The target was a DUF2799 domain-containing protein from Photobacterium.

Target sequence: MKLITAILASIFLFGCSATDTQLAKQDQWEQLGFNDGARGKHQRSATELTFLTVVDQDQVEKYNNGFVRGNAQFCNLDTAYENGLYGKKYQGQCFDYEHEPELVSAWHKGYERYVIMRETFEVSSSD

Starting minibinder sequence: DRDRRQWRRALENFNAILAEVLAAEEPSEDALFLLEYYRDQLAEFKEERGFPLPDDDDLARRVLEAAAAQ

Structure prediction before any mutation:
């Protein structure tokens, strides 16, 4: 059991994704930034990046460039409704965009549908 | 400074939506939701960051309350 559990745990952990620390140690700062932005996480400061590993100014700049690209993808109006529909809460990640009011509106409409679907499913399944 | 930029943008959005609501005979449900959303964001900026509410906030609030009471 321990050997099989260890193998399954290793496969599961290995198949999830590279960790932030692993990306930083592999000098993949732009990819780390892109992942943060595309997933709707906040932009890390230079100080926060030092929590992963030693970082210089060029690496911070690579992170920031990746973050801008990922954040632009996250802040696409086409995905806002879908994000709400999956029950995600909007946290102001797109404040710097002129289209934020439209994005917030679409996200809210998706979230309203999520609530309706969740309540309908829970009522049906209790039957 | 990032906080101040984001506060200013929230204020601009609030004021633009308020102007839309005040100009409309029947404001859309979407406009009223967005007005409340940005009002709540400005309140959060005050509570957490110490930024002031907008100068015209009391007037805008009273206009909306008076319209809702009728």
């Amino acid at each position: 059991m321990k050997l099989i559990t260890a193998i399954l745990a290793s496969i599961f952990l290995f198949g999830c994704s590279a960790t932030d620390t692993q990306l930083a140690k592999q000098d993949q700062w732009e990819q780390l930034g892109f992942n943060d932005g595309a997933r709707g996480k906040h932009q890390r400061s230079a100080t926060e990046l030092t929590f992963l590993t030693v970082v210089d100014q060029d690496q911070v700049e690579k992170y920031n460039n990746g973050f801008v690209r990922g954040n632009a993808q996250f802040c696409n109006l086409d995905t806002a409704y879908e994000n709400g529909l999956y029950g995600k809460k909007y946290q102001g990640q797109c404040f710097d965009y002129e289209h934020e009011p439209e994005l917030v509106s679409a996200w809210h409409k998706g979230y309203e549908r999520y609530v309706i679907m969740r309540e309908t499913f829970e009522v049906s399944s209790s039957d | 400074d990032r906080d101040r930029r984001q506060w200013r943008r929230a204020l601009e959005n609030f004021n633009a939506i308020l102007a839309e609501v005040l100009a409309a005979e029947e404001p859309s449900e979407d406009a009223l939701f967005l007005l409340e959303y940005y009002r709540d964001q400005l309140a959060e900026f005050k509570e957490e960051r110490g930024f002031p509410l907008p100068d015209d906030d009391d007037l805008a609030r009273r206009v909306l309350e008076a319209a809702a009471a009728q």

All structures and effects described here are unverified computational predictions, not measurements.

## Candidate 1

Q6→V + N13→Y altered the binder's first helix, where Q6 lay against target F95 and N13 against target P101. The variant should bind about as well as the starting design, which remained the working design. V6 and Y13 kept those contacts, and Y13 added a hydrogen bond to the backbone of target E98. Target F95 gained a contact with binder Y37 and lost one with binder F45, so gains and losses may have balanced.

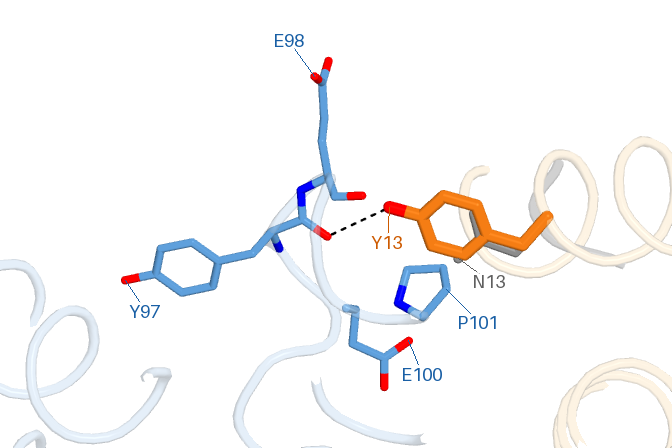
N13→Y near target Y97, E98, E100 and P101, with the old side chain in gray, the new one in orange and target residues in blue. The close-ups each come from a single predicted structure, whose polar contacts are dashed; some don't hold up in repeat predictions, and the text doesn't count them.

## Candidate 2

F33→E replaced a second-helix ring that rested on target V104 and H108. In our computational screen, it was predicted to weaken binding greatly and was set aside. No reliable binding arrangement emerged. Glutamate probably could not cover the surface as the ring had, and its charge may have been unwelcome near target E112.

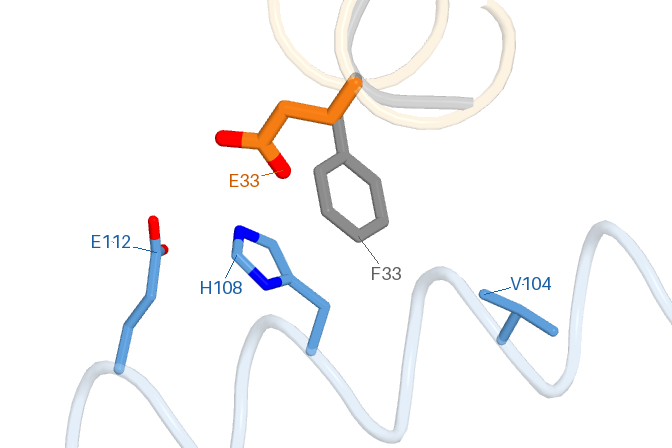
F33→E overlaid on the earlier pose, with target V104, H108 and E112.

## Candidate 3

R5→M removed a first-helix arginine that formed a salt bridge with target D96. The variant was dropped, with weaker binding predicted. Its position on the target was uncertain. Methionine is long and flexible but neutral, so the loss of attraction to this acidic loop was a plausible cause.

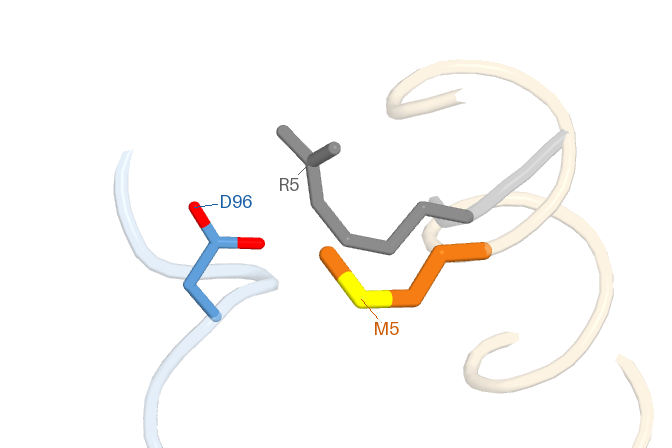
R5→M beside target D96.

## Candidate 4

R9→E reversed the charge one helical turn further along, where R9 lay against target D96. This variant should bind far less tightly than the working design and was not kept. The complex could not be modelled with confidence. A carboxylate facing target D96 and E98 would likely be repelled where arginine had been attracted.

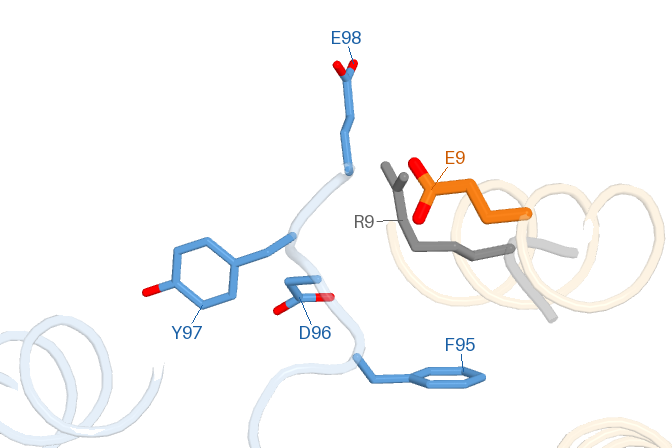
R9→E with target F95, D96, Y97 and E98.

## Candidate 5

R2→N + Y38→L changed both interface helices. Binder R2 only grazed target Q43, whereas Y38 hydrogen-bonded to target E100 and rested on target P101. The pair was predicted to weaken binding sharply and was discarded. No dependable pose was found. Leucine lacks both the ring and the hydroxyl of tyrosine, making it the likelier cause, although the two effects were not separated.

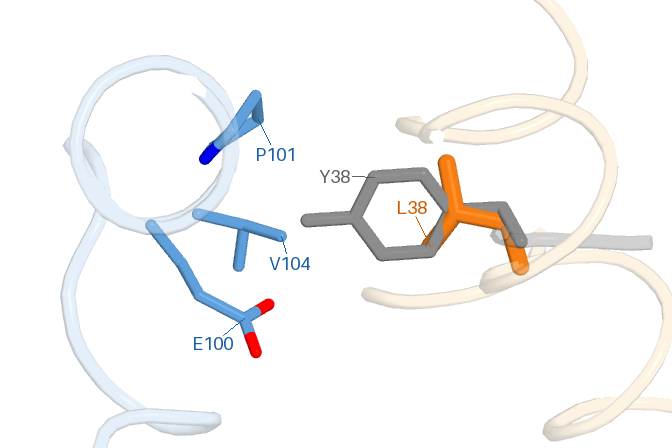
Y38→L with target E100, P101 and V104.

## Candidate 6

R9→Y + Y37→D replaced the first-helix arginine next to target D96 and a second-helix tyrosine that contacted target Y90 and V104. The variant was rejected, with much poorer binding expected. It had no well-defined placement. Removing a positive charge near an acidic loop and putting a carboxylate against a largely nonpolar patch could each have contributed.

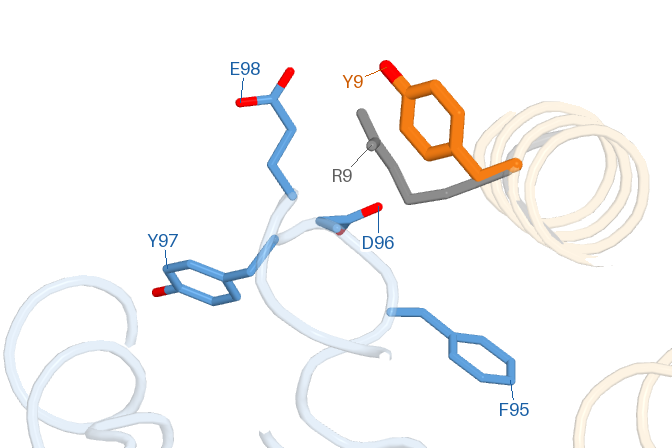
R9→Y overlaid on the earlier pose, with target F95, D96, Y97 and E98.

## Candidate 7

Y37→V changed only the binder tyrosine lying against target Y90 and V104. The variant should bind less tightly, so the working design was unchanged. Its pose was again unresolved. Hydrophobicity alone appeared insufficient here: valine is probably too short to span both target residues, and its branched side chain is less favorable in a helix.

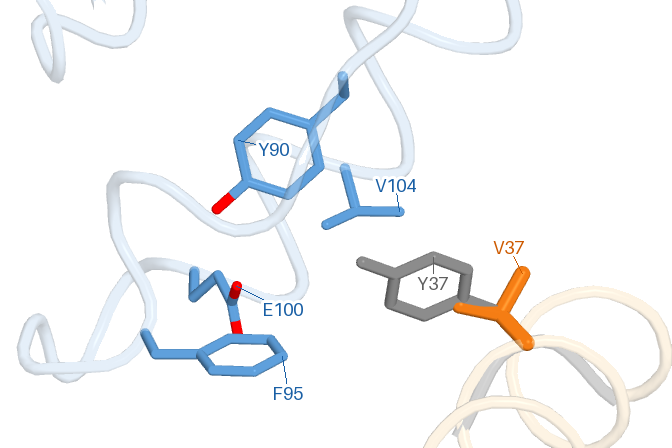
Y37→V overlaid on the earlier pose, with target Y90, F95, E100 and V104.

## Candidate 8

D1→S + R8→E altered the binder's N-terminal residue and a first-helix position, neither of which touched the target consistently. In the screen, the pair was predicted to strengthen binding, and it became the working design. S1 and E8 also made no lasting target contact, so their contacts did not explain the gain. An indirect effect on the first helix was possible, but neither replacement could be credited alone.

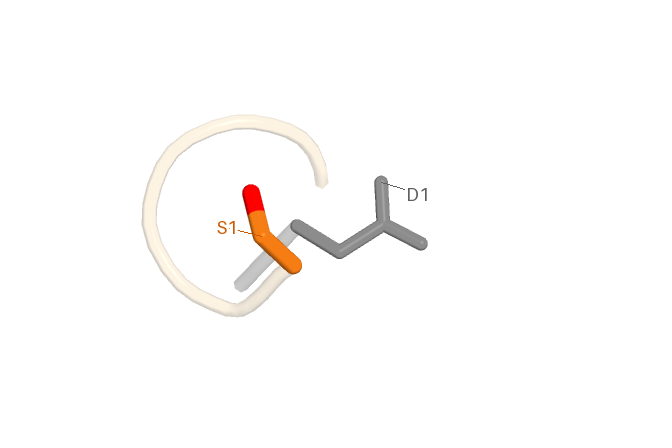
D1→S with the old binder overlaid on the new pose and no target residue close enough to be drawn.

## Candidate 9

L34→F enlarged a second-helix side chain that sat on target P101 and V104. The variant was dropped, as it was expected to bind less well. The binder took a different pose, with F34 against target H108 instead. The rigid ring may have been too bulky for the space that leucine had filled.

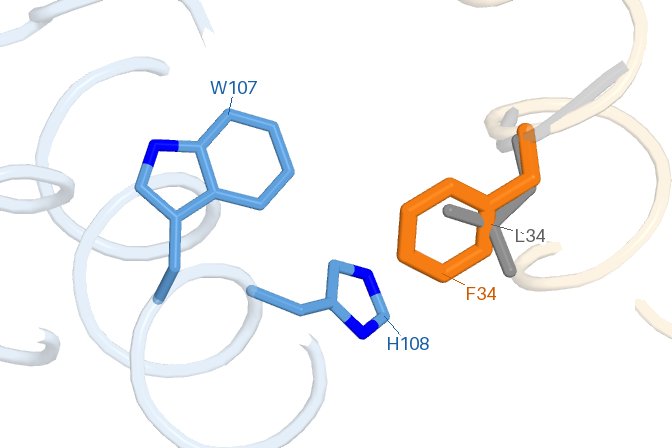
L34→F with target W107 and H108, and the old binder overlaid on the new pose.

## Candidate 10

F33→E was tried again, now in the design carrying S1 and E8, where binder F33 contacted target V104, W107 and H108. The variant should bind much less tightly and was not adopted. As before, no trustworthy pose resulted. The same outcome in two backgrounds suggested that this partly aromatic surface suited a ring much better than an acid.

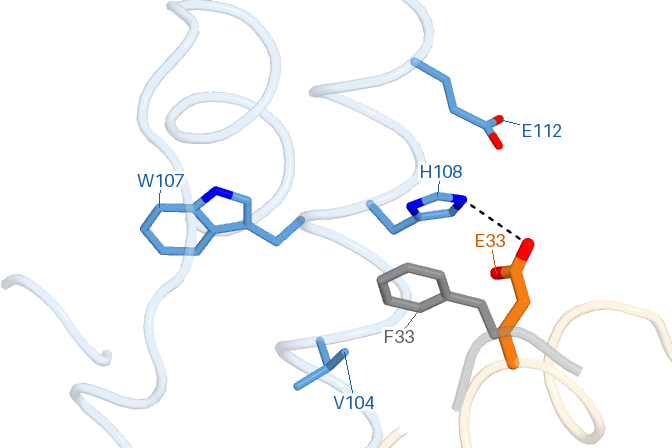
F33→E with target V104, W107, H108 and E112.

## Candidate 11

D56→T replaced an acidic residue in the binder's third helix that had no persistent target contact. It was predicted to strengthen binding greatly and was carried into the working design. T56 made no regular target contact either, but the pose shifted, and binder R5 and R9 both came to rest on target F95. The binder also lost the R2 salt bridge and Q6 hydrogen bond to target D96, along with the contact between F33 and target W107. Better burial of target F95, or less negative charge on the binder, may have helped, but the contacts did not show how the replacement acted.

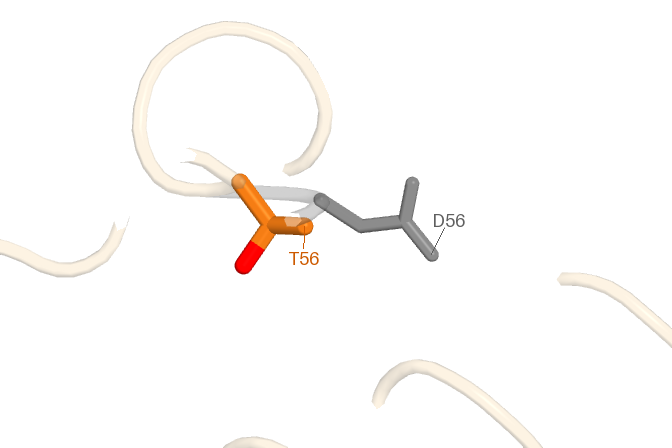
D56→T, with no target residue close enough to be drawn.

## Candidate 12

Y38→I replaced the binder tyrosine that hydrogen-bonded to target E100 and covered target P101. The variant was discarded, with far weaker binding predicted. It could not be placed reliably on the target. Like leucine in candidate 5, isoleucine offered neither a hydrogen-bond donor for the glutamate nor a flat face for the proline. This single replacement supported the inference that Y38 itself mattered.

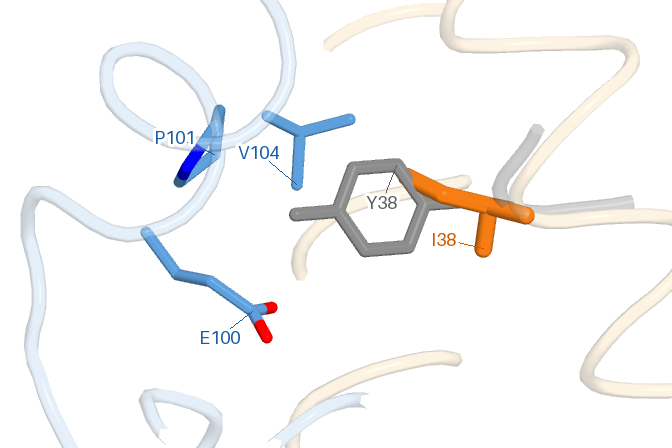
Y38→I overlaid on the earlier pose, with target E100, P101 and V104.

## Candidate 13

L34→A + D40→E changed two second-helix residues. L34 contacted target P101, V104 and S105, while D40 had no stable target partner. The variant should bind far less tightly and was set aside. A34 only brushed target V104 and S105, and E40 stayed out of the interface. Binder D30 exchanged its hydrogen bond to target S105 for a salt bridge with target K109, and binder R9 lost its salt bridge with target D96. A gap left by alanine was the likeliest cause, though it was not tested alone.

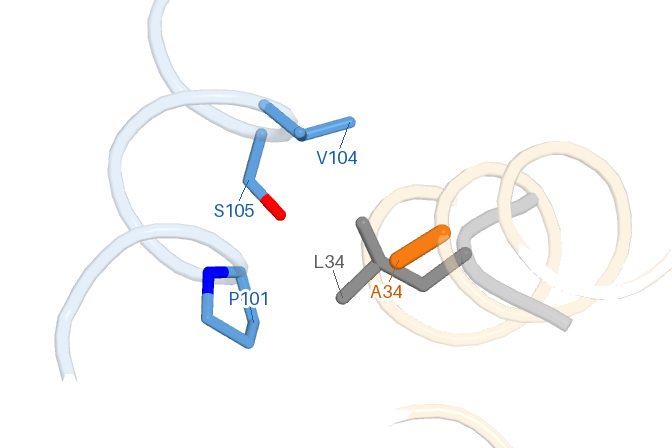
L34→A with target P101, V104 and S105.

## Candidate 14

F33→D + Y37→H replaced two second-helix rings, F33 against target H108 and Y37 against target Y90 and V104. Our screen predicted a large loss of binding, and the pair was not retained. No credible pose was obtained. Aspartate may have shared the drawbacks of glutamate at position 33, while histidine is smaller and more polar than tyrosine. Either could have been responsible.

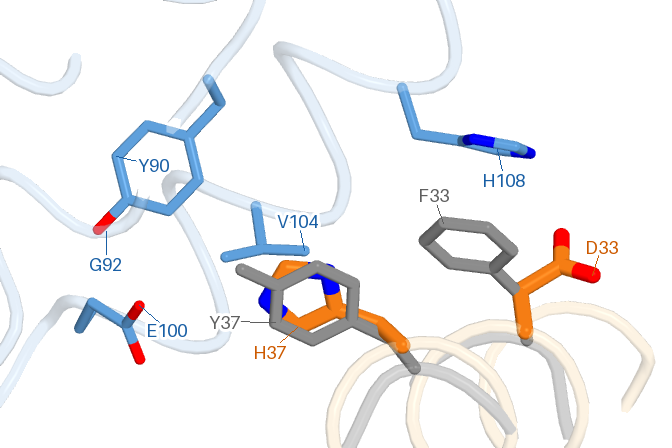
Y37→H and F33→D with target Y90, G92, E100, V104 and H108.

## Candidate 15

A10→M + L11→V altered neighboring first-helix residues that made no sustained contact with the target. The variant offered no clear gain or loss in predicted binding, and the working design stood. Neither new side chain engaged the target, although binder R5 picked up a contact with target D96. These positions probably tolerated the changes because they contributed little to the interface.

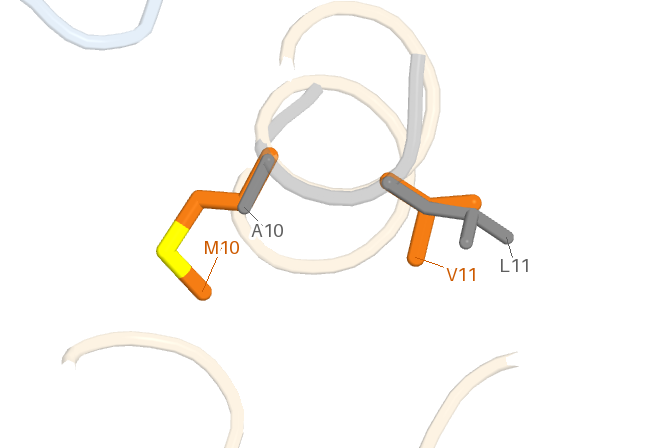
A10→M and L11→V, with no target residue close enough to be drawn.

## Candidate 16

N13→R + L34→P replaced the first-helix asparagine on target P101 and the second-helix leucine on target P101, V104 and S105. The variant should bind much more weakly and was rejected. R13 nevertheless formed a salt bridge with target E100 and hydrogen bonds to the backbone of target F95 and Y97, while P34 still touched target P101 and V104. Binder R9 gained a hydrogen bond to the backbone of target D96, binder A10 met target F95 as R5 left it, and binder E29 approached the like-charged target E112. Proline lacks the backbone NH that a helix needs and may have strained the second helix, but the effect of R13 alone remained unknown.

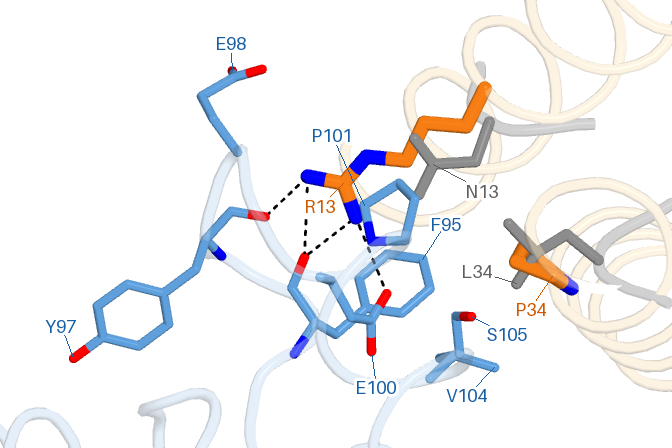
N13→R and L34→P with target F95, Y97, E100, P101, V104 and S105.

## Candidate 17

F33→W enlarged the binder ring lying against target H108. It was predicted to leave binding about unchanged and was not carried forward. W33 contacted target V104 and H108 and hydrogen-bonded to the histidine, while binder D30 traded its hydrogen bond to target S105 for a salt bridge with target K109. Together with the acidic variants, this suggested that an aromatic face was useful here but extra size added little.

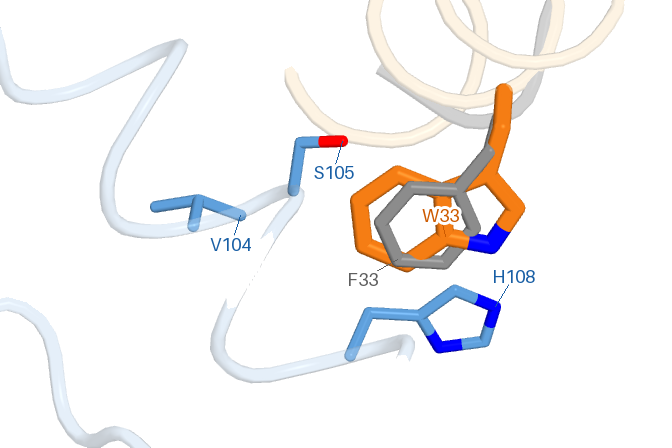
F33→W with target V104, S105 and H108.

## Candidate 18

R9→M replaced the binder arginine that now lay on target F95 and formed a salt bridge with target D96. The variant was dropped, with binding predicted to be far weaker. M9 touched target D96 but could not pair with its charge. Binder R5 also left target F95, and new contacts from binder Q41 and F45 to target F95, and from binder Y37 to target E100, did not compensate. Every variant lacking R9 had fared much worse, which pointed to a need for its positive charge.

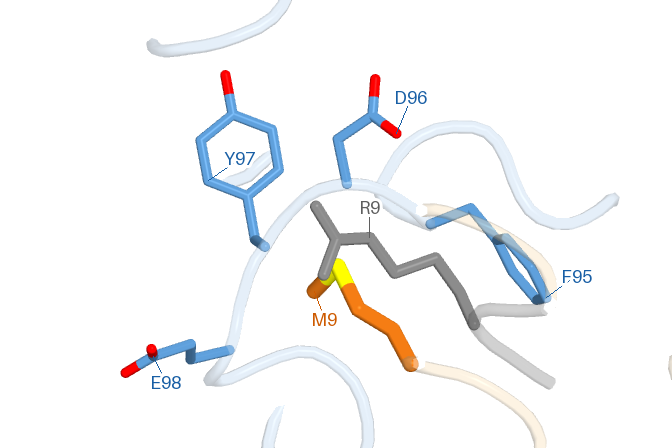
R9→M with target F95, D96, Y97 and E98.

## Final design and target preferences

The best design was candidate 11, which carried D1→S + R8→E + D56→T. It had a confidently modelled interface and was predicted to bind far better than the starting design.

Final sequence: SRDRRQWERALENFNAILAEVLAAEEPSEDALFLLEYYRDQLAEFKEERGFPLPDTDDLARRVLEAAAAQ

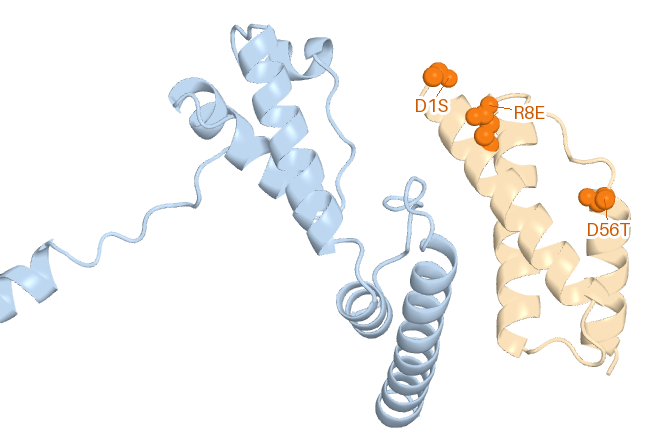
The final complex, with the target in pale blue, the binder in pale orange and the side chains that differ from the start as orange spheres.

On the first helix, the predictions favored arginine at binder positions 5 and 9, facing the target loop that holds F95 and D96. Both lay against F95 in the final design, and R9 also paired with D96. Binder Q6 and N13, on target F95 and P101, appeared more tolerant, accepting valine and tyrosine together.

On the second helix, the predictions favored phenylalanine or tryptophan at 33 against target H108, and a medium-sized leucine at 34 against target P101, V104 and S105. They also favored tyrosine at 37 across target Y90 and V104, and tyrosine at 38 to cover target P101 and hydrogen-bond to target E100. Binder D30 added a hydrogen bond to target S105.

The predictions disfavored losing either arginine, placing acids at 9 or 33, exchanging either tyrosine for an aliphatic residue, and enlarging 34 to phenylalanine. Alanine or proline at 34 and aspartate or histidine at 37 were also suspect, though tested only in pairs. Both predicted gains came from positions without steady target contacts, so the results favored keeping the interface side chains while varying the residues outside them.